Side-chain edits at the interface of a nanobody and a GST N-terminal domain-containing protein

The target was a GST N-terminal domain-containing protein from Pancrustacea, possibly a single domain of it: MPIDLYQLTGSPPCRAVLLTAAALEVDLNLKKVDLATGEHLKPEFIKMNPQHTIPTLDDGGFYLYESRAIMTYLANQYGKKDSLYPKDPKKRALVDQRLFFDLGTLYKSYSDYYVNYP

The starting binder was a nanobody, numbered sequentially along its chain: DVQLQESGGGSVQAGGSLTLSCTASGLSLRLYLMGWYRQAPGKERELIATILGRHIKSYKDSVQGRFIITRDNTGDNTKSTVTLQMNRLKPEDTAVYYCNTDDLLTGEETWGQGTRVTVSS

The two are predicted to dock like this:
Amino acid sequence: MPIDLYQLTGSPPCRAVLLTAAALEVDLNLKKVDLATGEHLKPEFIKMNPQHTIPTLDDGGFYLYESRAIMTYLANQYGKKDSLYPKDPKKRALVDQRLFFDLGTLYKSYSDYYVNYP
Amino acid sequence: DVQLQESGGGSVQAGGSLTLSCTASGLSLRLYLMGWYRQAPGKERELIATILGRHIKSYKDSVQGRFIITRDNTGDNTKSTVTLQMNRLKPEDTAVYYCNTDDLLTGEETWGQGTRVTVSS
Repeated sequence: MPIDLYQLTGSPPCRAVLLTAAALEVDLNLKKVDLATGEHLKPEFIKMNPQHTIPTLDDGGFYLYESRAIMTYLANQYGKKDSLYPKDPKKRALVDQRLFFDLGTLYKSYSDYYVNYP
Repeated sequence: DVQLQESGGGSVQAGGSLTLSCTASGLSLRLYLMGWYRQAPGKERELIATILGRHIKSYKDSVQGRFIITRDNTGDNTKSTVTLQMNRLKPEDTAVYYCNTDDLLTGEETWGQGTRVTVSS
């Protein structure tokens, strides 16, 4: 089953999830959400995410929102390398610290990794 | 800076197929979102398909199941070719099709010159 991500590419939290998925080589089916027409307020969307925010993930009926939660979920569930989200508690804590301090810092770290390693 | 080369447009009768190609040249293109937009006369440019990497894809509902976007990168990721296979074409698919790249880190976009597609009934 494909993993659906409800998103807009211009949104910084959505871009962070996209970069994370690319770095993990996770297959996503992207669903554009038109905020201007209120797609995020429709009952179908609110069933998935009562906060009606993007990004919102649907992994086979498992609904998750908050970009940082989505990023760590994808790393835990589908990551084949733990270098992006280590299992060692101290290393993981440092990644978590970055996630809560600055979302831009996290996705820049992922993009720098992929820019520098073909 | 990213350089784009588009090809593959033309005229076809309804029900036919066309393949559009867009080759992007630049550094580390794996993290660029690439896609196709189209603009019919008198209408706004609309997004029809996107691809990030080789496997993160989206499609506009009206082309889902008829259009297929794929992407192939050179081994060093300095070139990326995105292909849009357009099947079962309809007159309403007539438009100028534009290739686009979006650097997800910086927000910088690059646009192709446009490729005309005409579908006659």

The site on the target combined a largely nonpolar helix face (R15 to A22), the following loop and strand (E25 to K32), the loop residue T9 and a helix bearing Y107, S111 and Y114. All structures and outcomes were computed, not measured. Each variant was built on and compared with the baseline, the best design up to that point.

T50P altered a CDR2 threonine that only grazed target L30. The variant was expected to equal the baseline in binding, and the edit was set aside. Proline lay more fully against L30, apparently to no advantage.

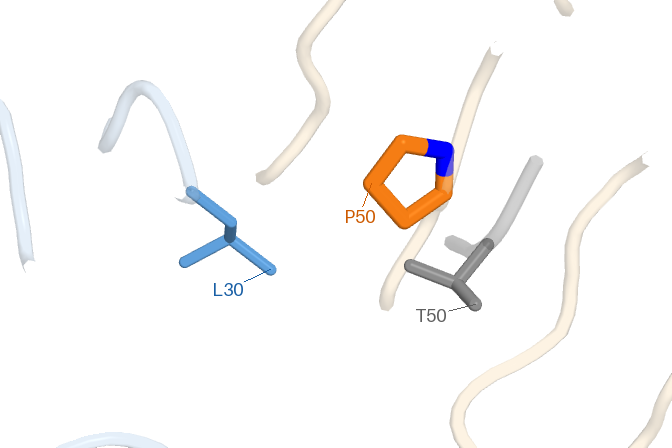
T50P beside target L30, with the old side chain in gray, the new one in orange and the target in blue. Dashes in these pictures mark polar contacts in a single prediction; the discussion ignores those that don't recur across predictions.

R30V+S58R replaced a CDR1 arginine resting on target Y114 and a CDR2 serine against target L30. The predicted outcome was a decline in binding. The complex could not be modelled reliably, and the effects of shortening one side chain and enlarging the other could not be separated.

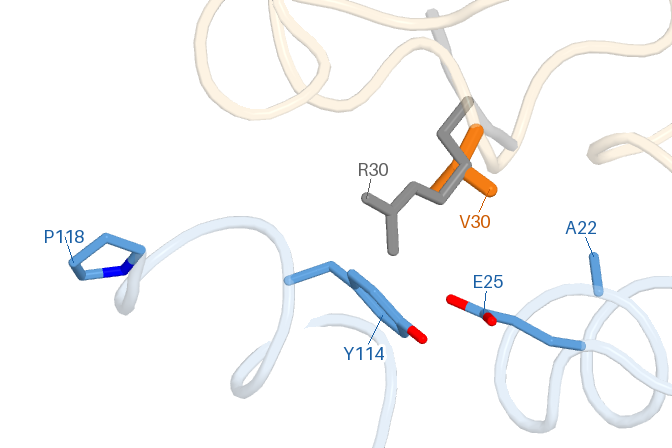
R30V with target A22, E25, Y114 and P118.

L104N changed a CDR3 leucine that lay against target R15, L18 and L19 and hydrogen-bonded to R15 through the backbone. The prediction flagged a possible loss of affinity. No dependable pose emerged, perhaps because a polar amide was a poor substitute for leucine against the target's leucines.

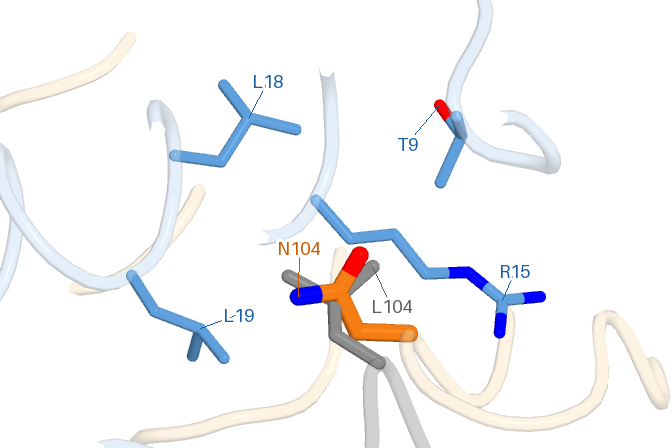
L104N with target T9, R15, L18 and L19.

L52R+L104I exchanged that same leucine along with CDR2 L52, which touched target L18 and A22. With these edits, modelled binding would probably be compromised. The binder's placement became uncertain. A charge on the nonpolar helix face or the earlier branching of isoleucine could have been responsible.

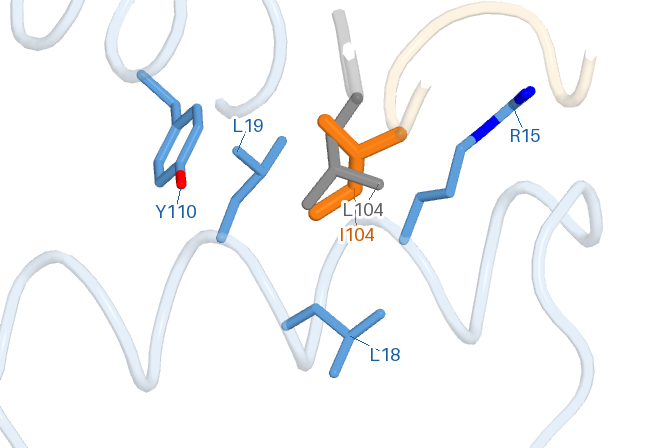
L104I with target R15, L18, L19 and Y110.

L52Q edited the position facing target L18 and A22 on its own. Relative to the baseline, it was predicted to disfavor complex formation. Again no trustworthy pose was found, suggesting that this patch of the helix preferred a nonpolar partner.

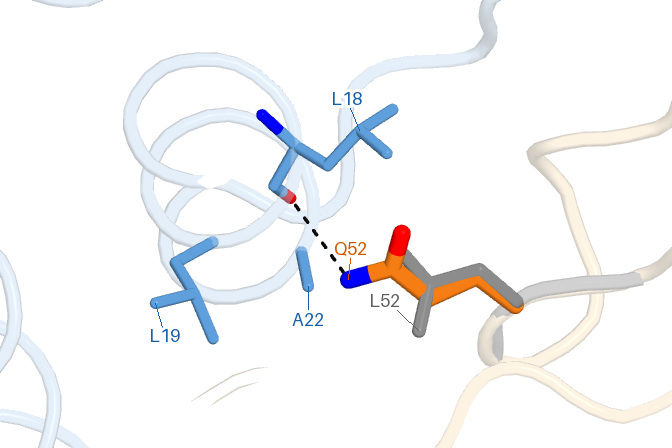
L52Q with target L18, L19 and A22.

L31T+L105R replaced a CDR1 leucine contacting target L19, S111 and Y114 and a CDR3 leucine contacting target Y107 and S111. The pair boosted predicted binding and entered the baseline. T31 kept only the contact with L19, while R105 merely brushed R15 and L19. These sparser contacts did not explain the gain, and neither edit could be credited alone.

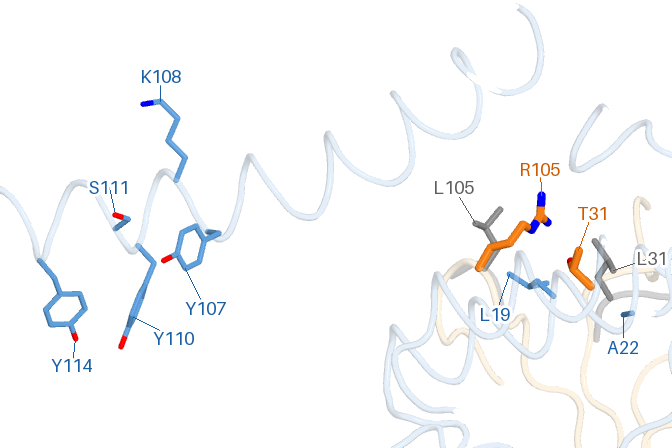
L31T+L105R with target L19, Y107, S111, Y114 and neighbouring residues.

L52Y put an aromatic ring in place of the leucine against target L18 and A22. The variant was expected to fall short of the baseline. Tyrosine kept those contacts and reached L19, while binder H55 gained a backbone hydrogen bond to target L28 and binder I56 reached L18. The added contacts left the decline unexplained, though leucine may simply have fitted better.

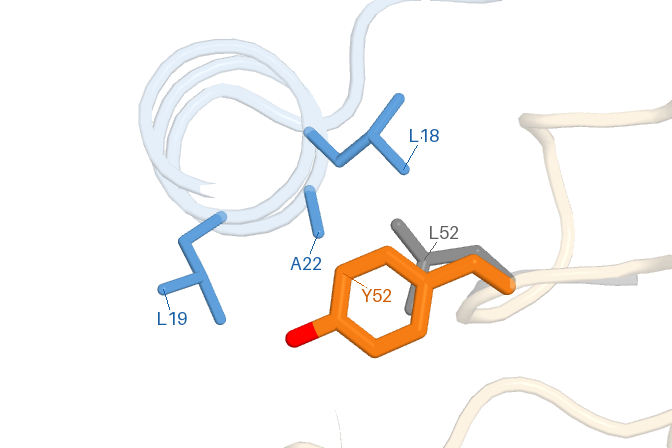
L52Y with target L18, L19 and A22.

L104F enlarged the CDR3 residue seated on target R15, L18 and L19. The computed result was weaker binding. No reliable pose remained. Since phenylalanine is also hydrophobic, the position seemed to depend on size and shape as well as nonpolar character.

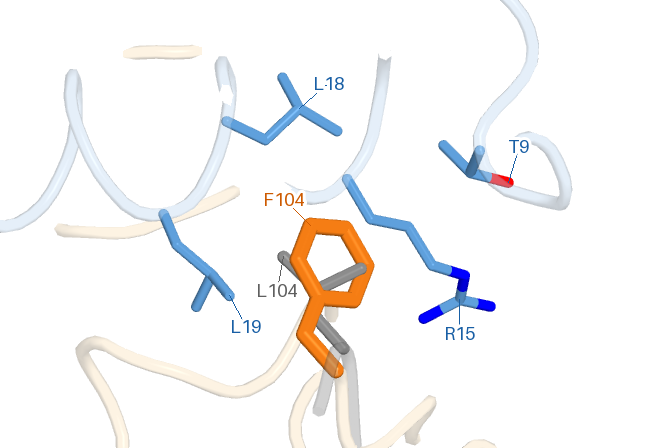
L104F, laid onto the earlier design's pose, with target T9, R15, L18 and L19.

I56Y changed a CDR2 isoleucine that by then touched target A21, A22, L28 and L30. The prediction pointed to a large loss of affinity. The model could not settle on a complex, plausibly because the nonpolar space between helix and strand could not accommodate a tyrosine.

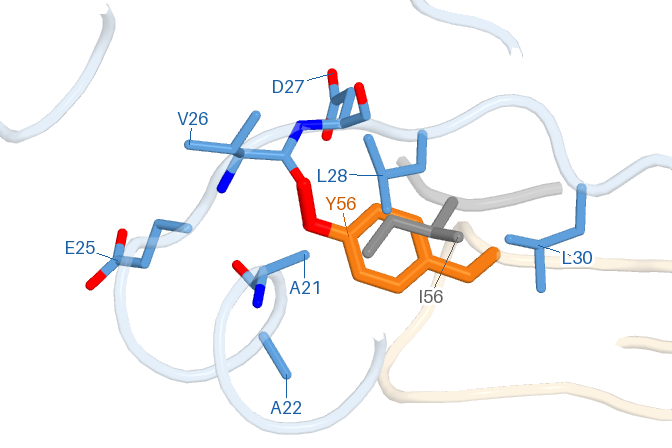
I56Y with target A21, A22, L28, L30 and the connecting loop.

H55M+L104D replaced a CDR2 histidine against target D27 and the leucine on target R15, L18 and L19. With both edits, modelled binding would probably be severely compromised. The pose was undetermined. Aspartate might in principle pair with R15, but it would also bring charge against the target's leucines; the share due to methionine was unknown.

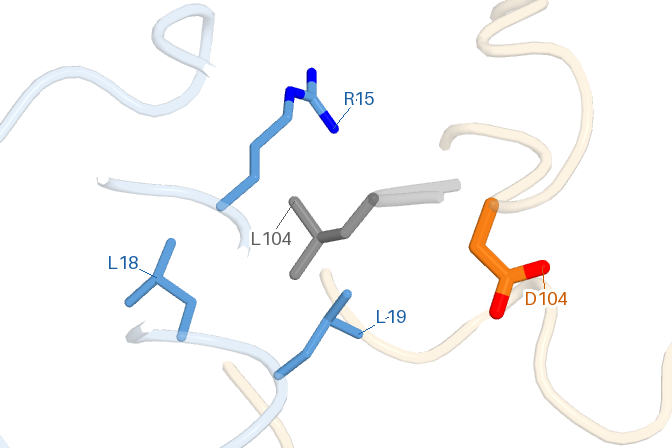
L104D, laid onto the earlier design's pose, with target R15, L18 and L19.

L104Y+R105F altered the same leucine and the adjacent arginine, which lightly touched target R15 and L19. The pair was predicted to strongly disfavor complex formation. No credible arrangement was obtained. Crowding at position 104 would agree with L104F, although R105F may have contributed.

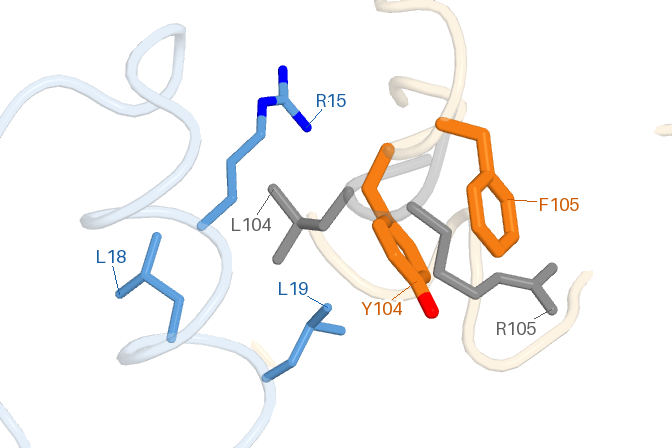
L104Y+R105F, laid onto the earlier design's pose, with target R15, L18 and L19.

H55R replaced only the histidine lying against target D27. It strengthened predicted binding and was carried forward. Arginine extended along target E25, V26 and D27, formed a salt bridge with D27 and made a backbone hydrogen bond with L28. A long, positive side chain probably complemented this acidic loop better than a short, mostly neutral histidine.

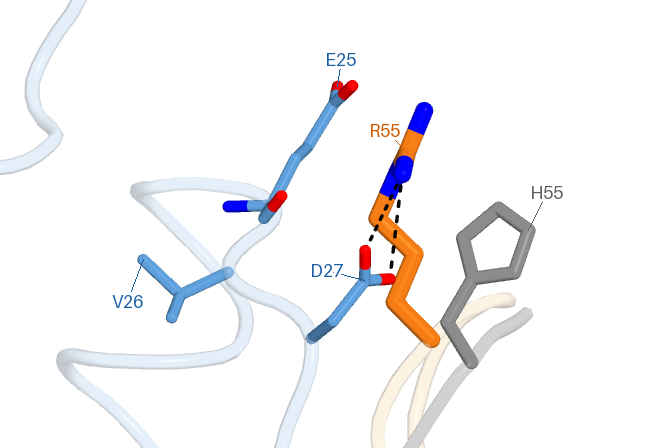
H55R with target E25, V26 and D27.

L33M+G53T changed a CDR1 leucine touching target T9 and a CDR2 glycine with no consistent target contact. The variant was expected to surpass the baseline, and it took its place. M33 reached target L18 and L30, and T53 met A22. In CDR3, D102 gained a hydrogen bond to target T9 and L104 also touched T9, while the D102 salt bridge and D103 backbone hydrogen bond to target R15 disappeared. Better coverage of nonpolar surface may have outweighed those losses, but the edits were not tested separately.

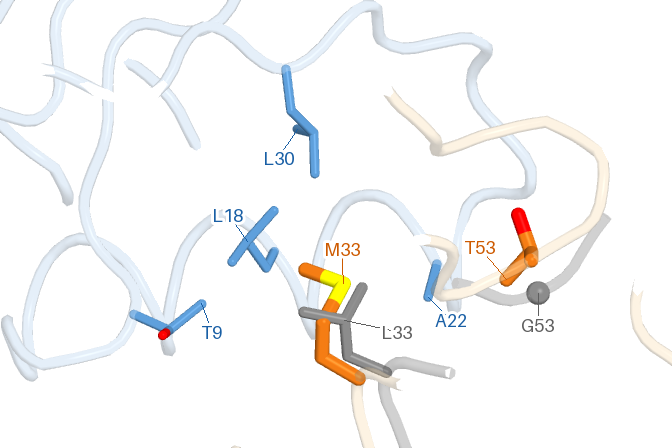
L33M+G53T with target T9, L18, A22 and L30.

S58G removed the CDR2 serine side chain next to target L30. The predicted outcome was an improvement, and the edit was retained. Glycine scarcely touched target N29 and L30, but binder T50 now lay against L30 and M33 reached T9, while T53 left A22. The extra room or flexibility may have let neighbouring residues settle more favorably.

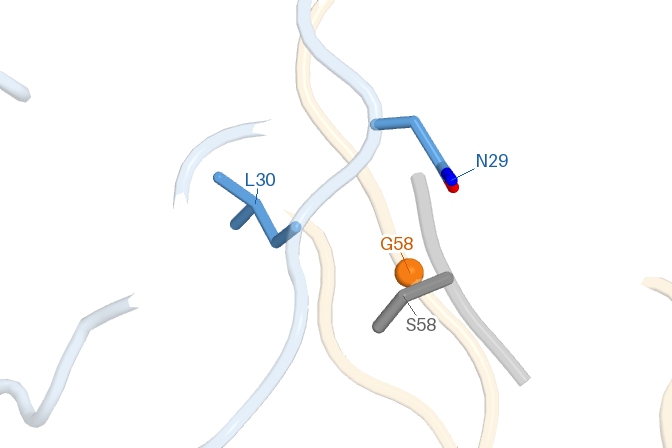
S58G with target N29 and L30.

D103E lengthened a CDR3 acid in only marginal contact with target R15. The prediction indicated little effect on affinity, and the baseline stood. Glutamate was equally peripheral, so its additional reach apparently found no use.

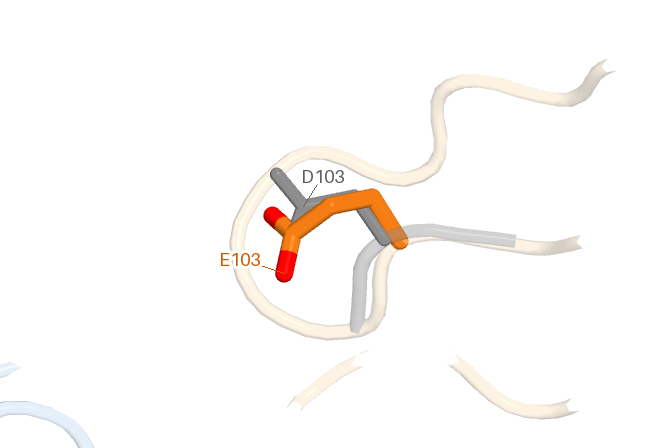
D103E, with no target residue close enough to be drawn.

G107Y added a ring at a CDR3 glycine that just skirted target R15. Modelled binding would probably be about the same, so the edit was not adopted. The tyrosine lay against R15, and the bonds from binder D102 and D103 to R15 returned. However, binder R30 and T31 lost their hold on target Y114, so gains on one side may have offset losses on the other.

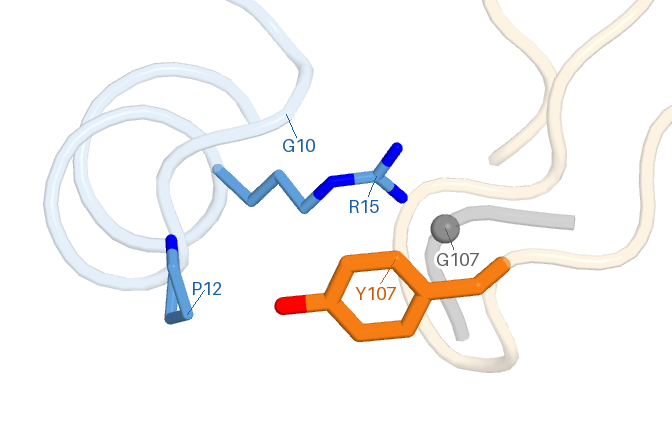
G107Y with target G10, P12 and R15.

R55E+L104R replaced the arginine paired with target D27, which also lay near target K80, and the leucine now touching target T9, R15, L18 and L19, with backbone hydrogen bonds to R15 and Y107. Relative to the baseline, the edits were predicted to disfavor the complex markedly. No reliable pose resulted. Both could have introduced repulsion, glutamate facing E25 and D27 and arginine facing R15, but neither was isolated.

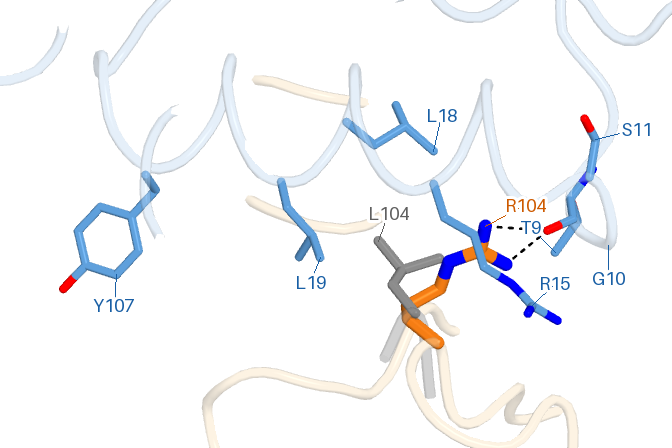
L104R with target T9, R15, L18, L19, Y107 and neighbouring residues.

The best design overall carried L31T+L33M+G53T+H55R+S58G+L105R. It had a confidently modelled interface and was predicted to bind far better than the starting nanobody. Its sequence was: DVQLQESGGGSVQAGGSLTLSCTASGLSLRTYMMGWYRQAPGKERELIATILTRRIKGYKDSVQGRFIITRDNTGDNTKSTVTLQMNRLKPEDTAVYYCNTDDLRTGEETWGQGTRVTVSS

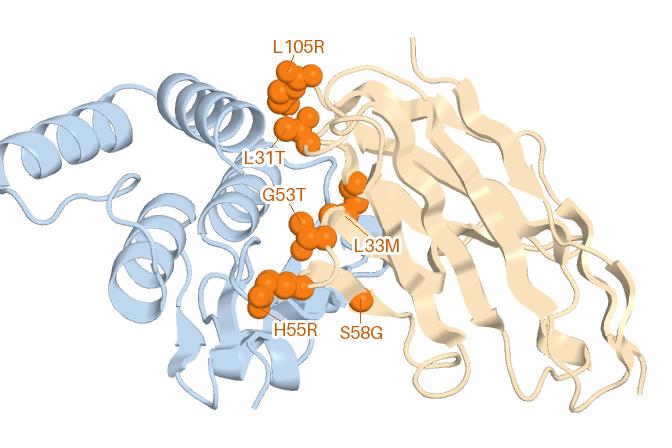
The whole final complex, with the target in pale blue, the binder in pale orange and the side chains that differ from the start as orange spheres.

Taken together, the predictions favored medium-sized aliphatic side chains over the target's nonpolar helix and strand: binder L104 on R15, L18 and L19, binder L52 on L18, and binder I56 between A21, A22, L28 and L30. Every variant that altered these positions fared worse, including single edits to aromatic residues at all three and to polar ones at 52 and 104. The predictions also favored arginine at binder position 55, facing the acidic E25 and D27, and glycine at 58, beside binder K57 and its backbone hydrogen bonds to the target strand.

Around this core, binder M33 spanned target T9, L18 and L30, binder R30 and T31 held Y114, and binder R105 finally lay along Y107 and S111. T31, M33, T53 and R105 were favored only as members of pairs, while the edits tried at 50, 103 and 107 made little predicted difference. The modelling thus favored preserving the aliphatic core and matching the acidic loop with positive charge, while avoiding rings or polar groups in the core and added contacts that displace existing ones.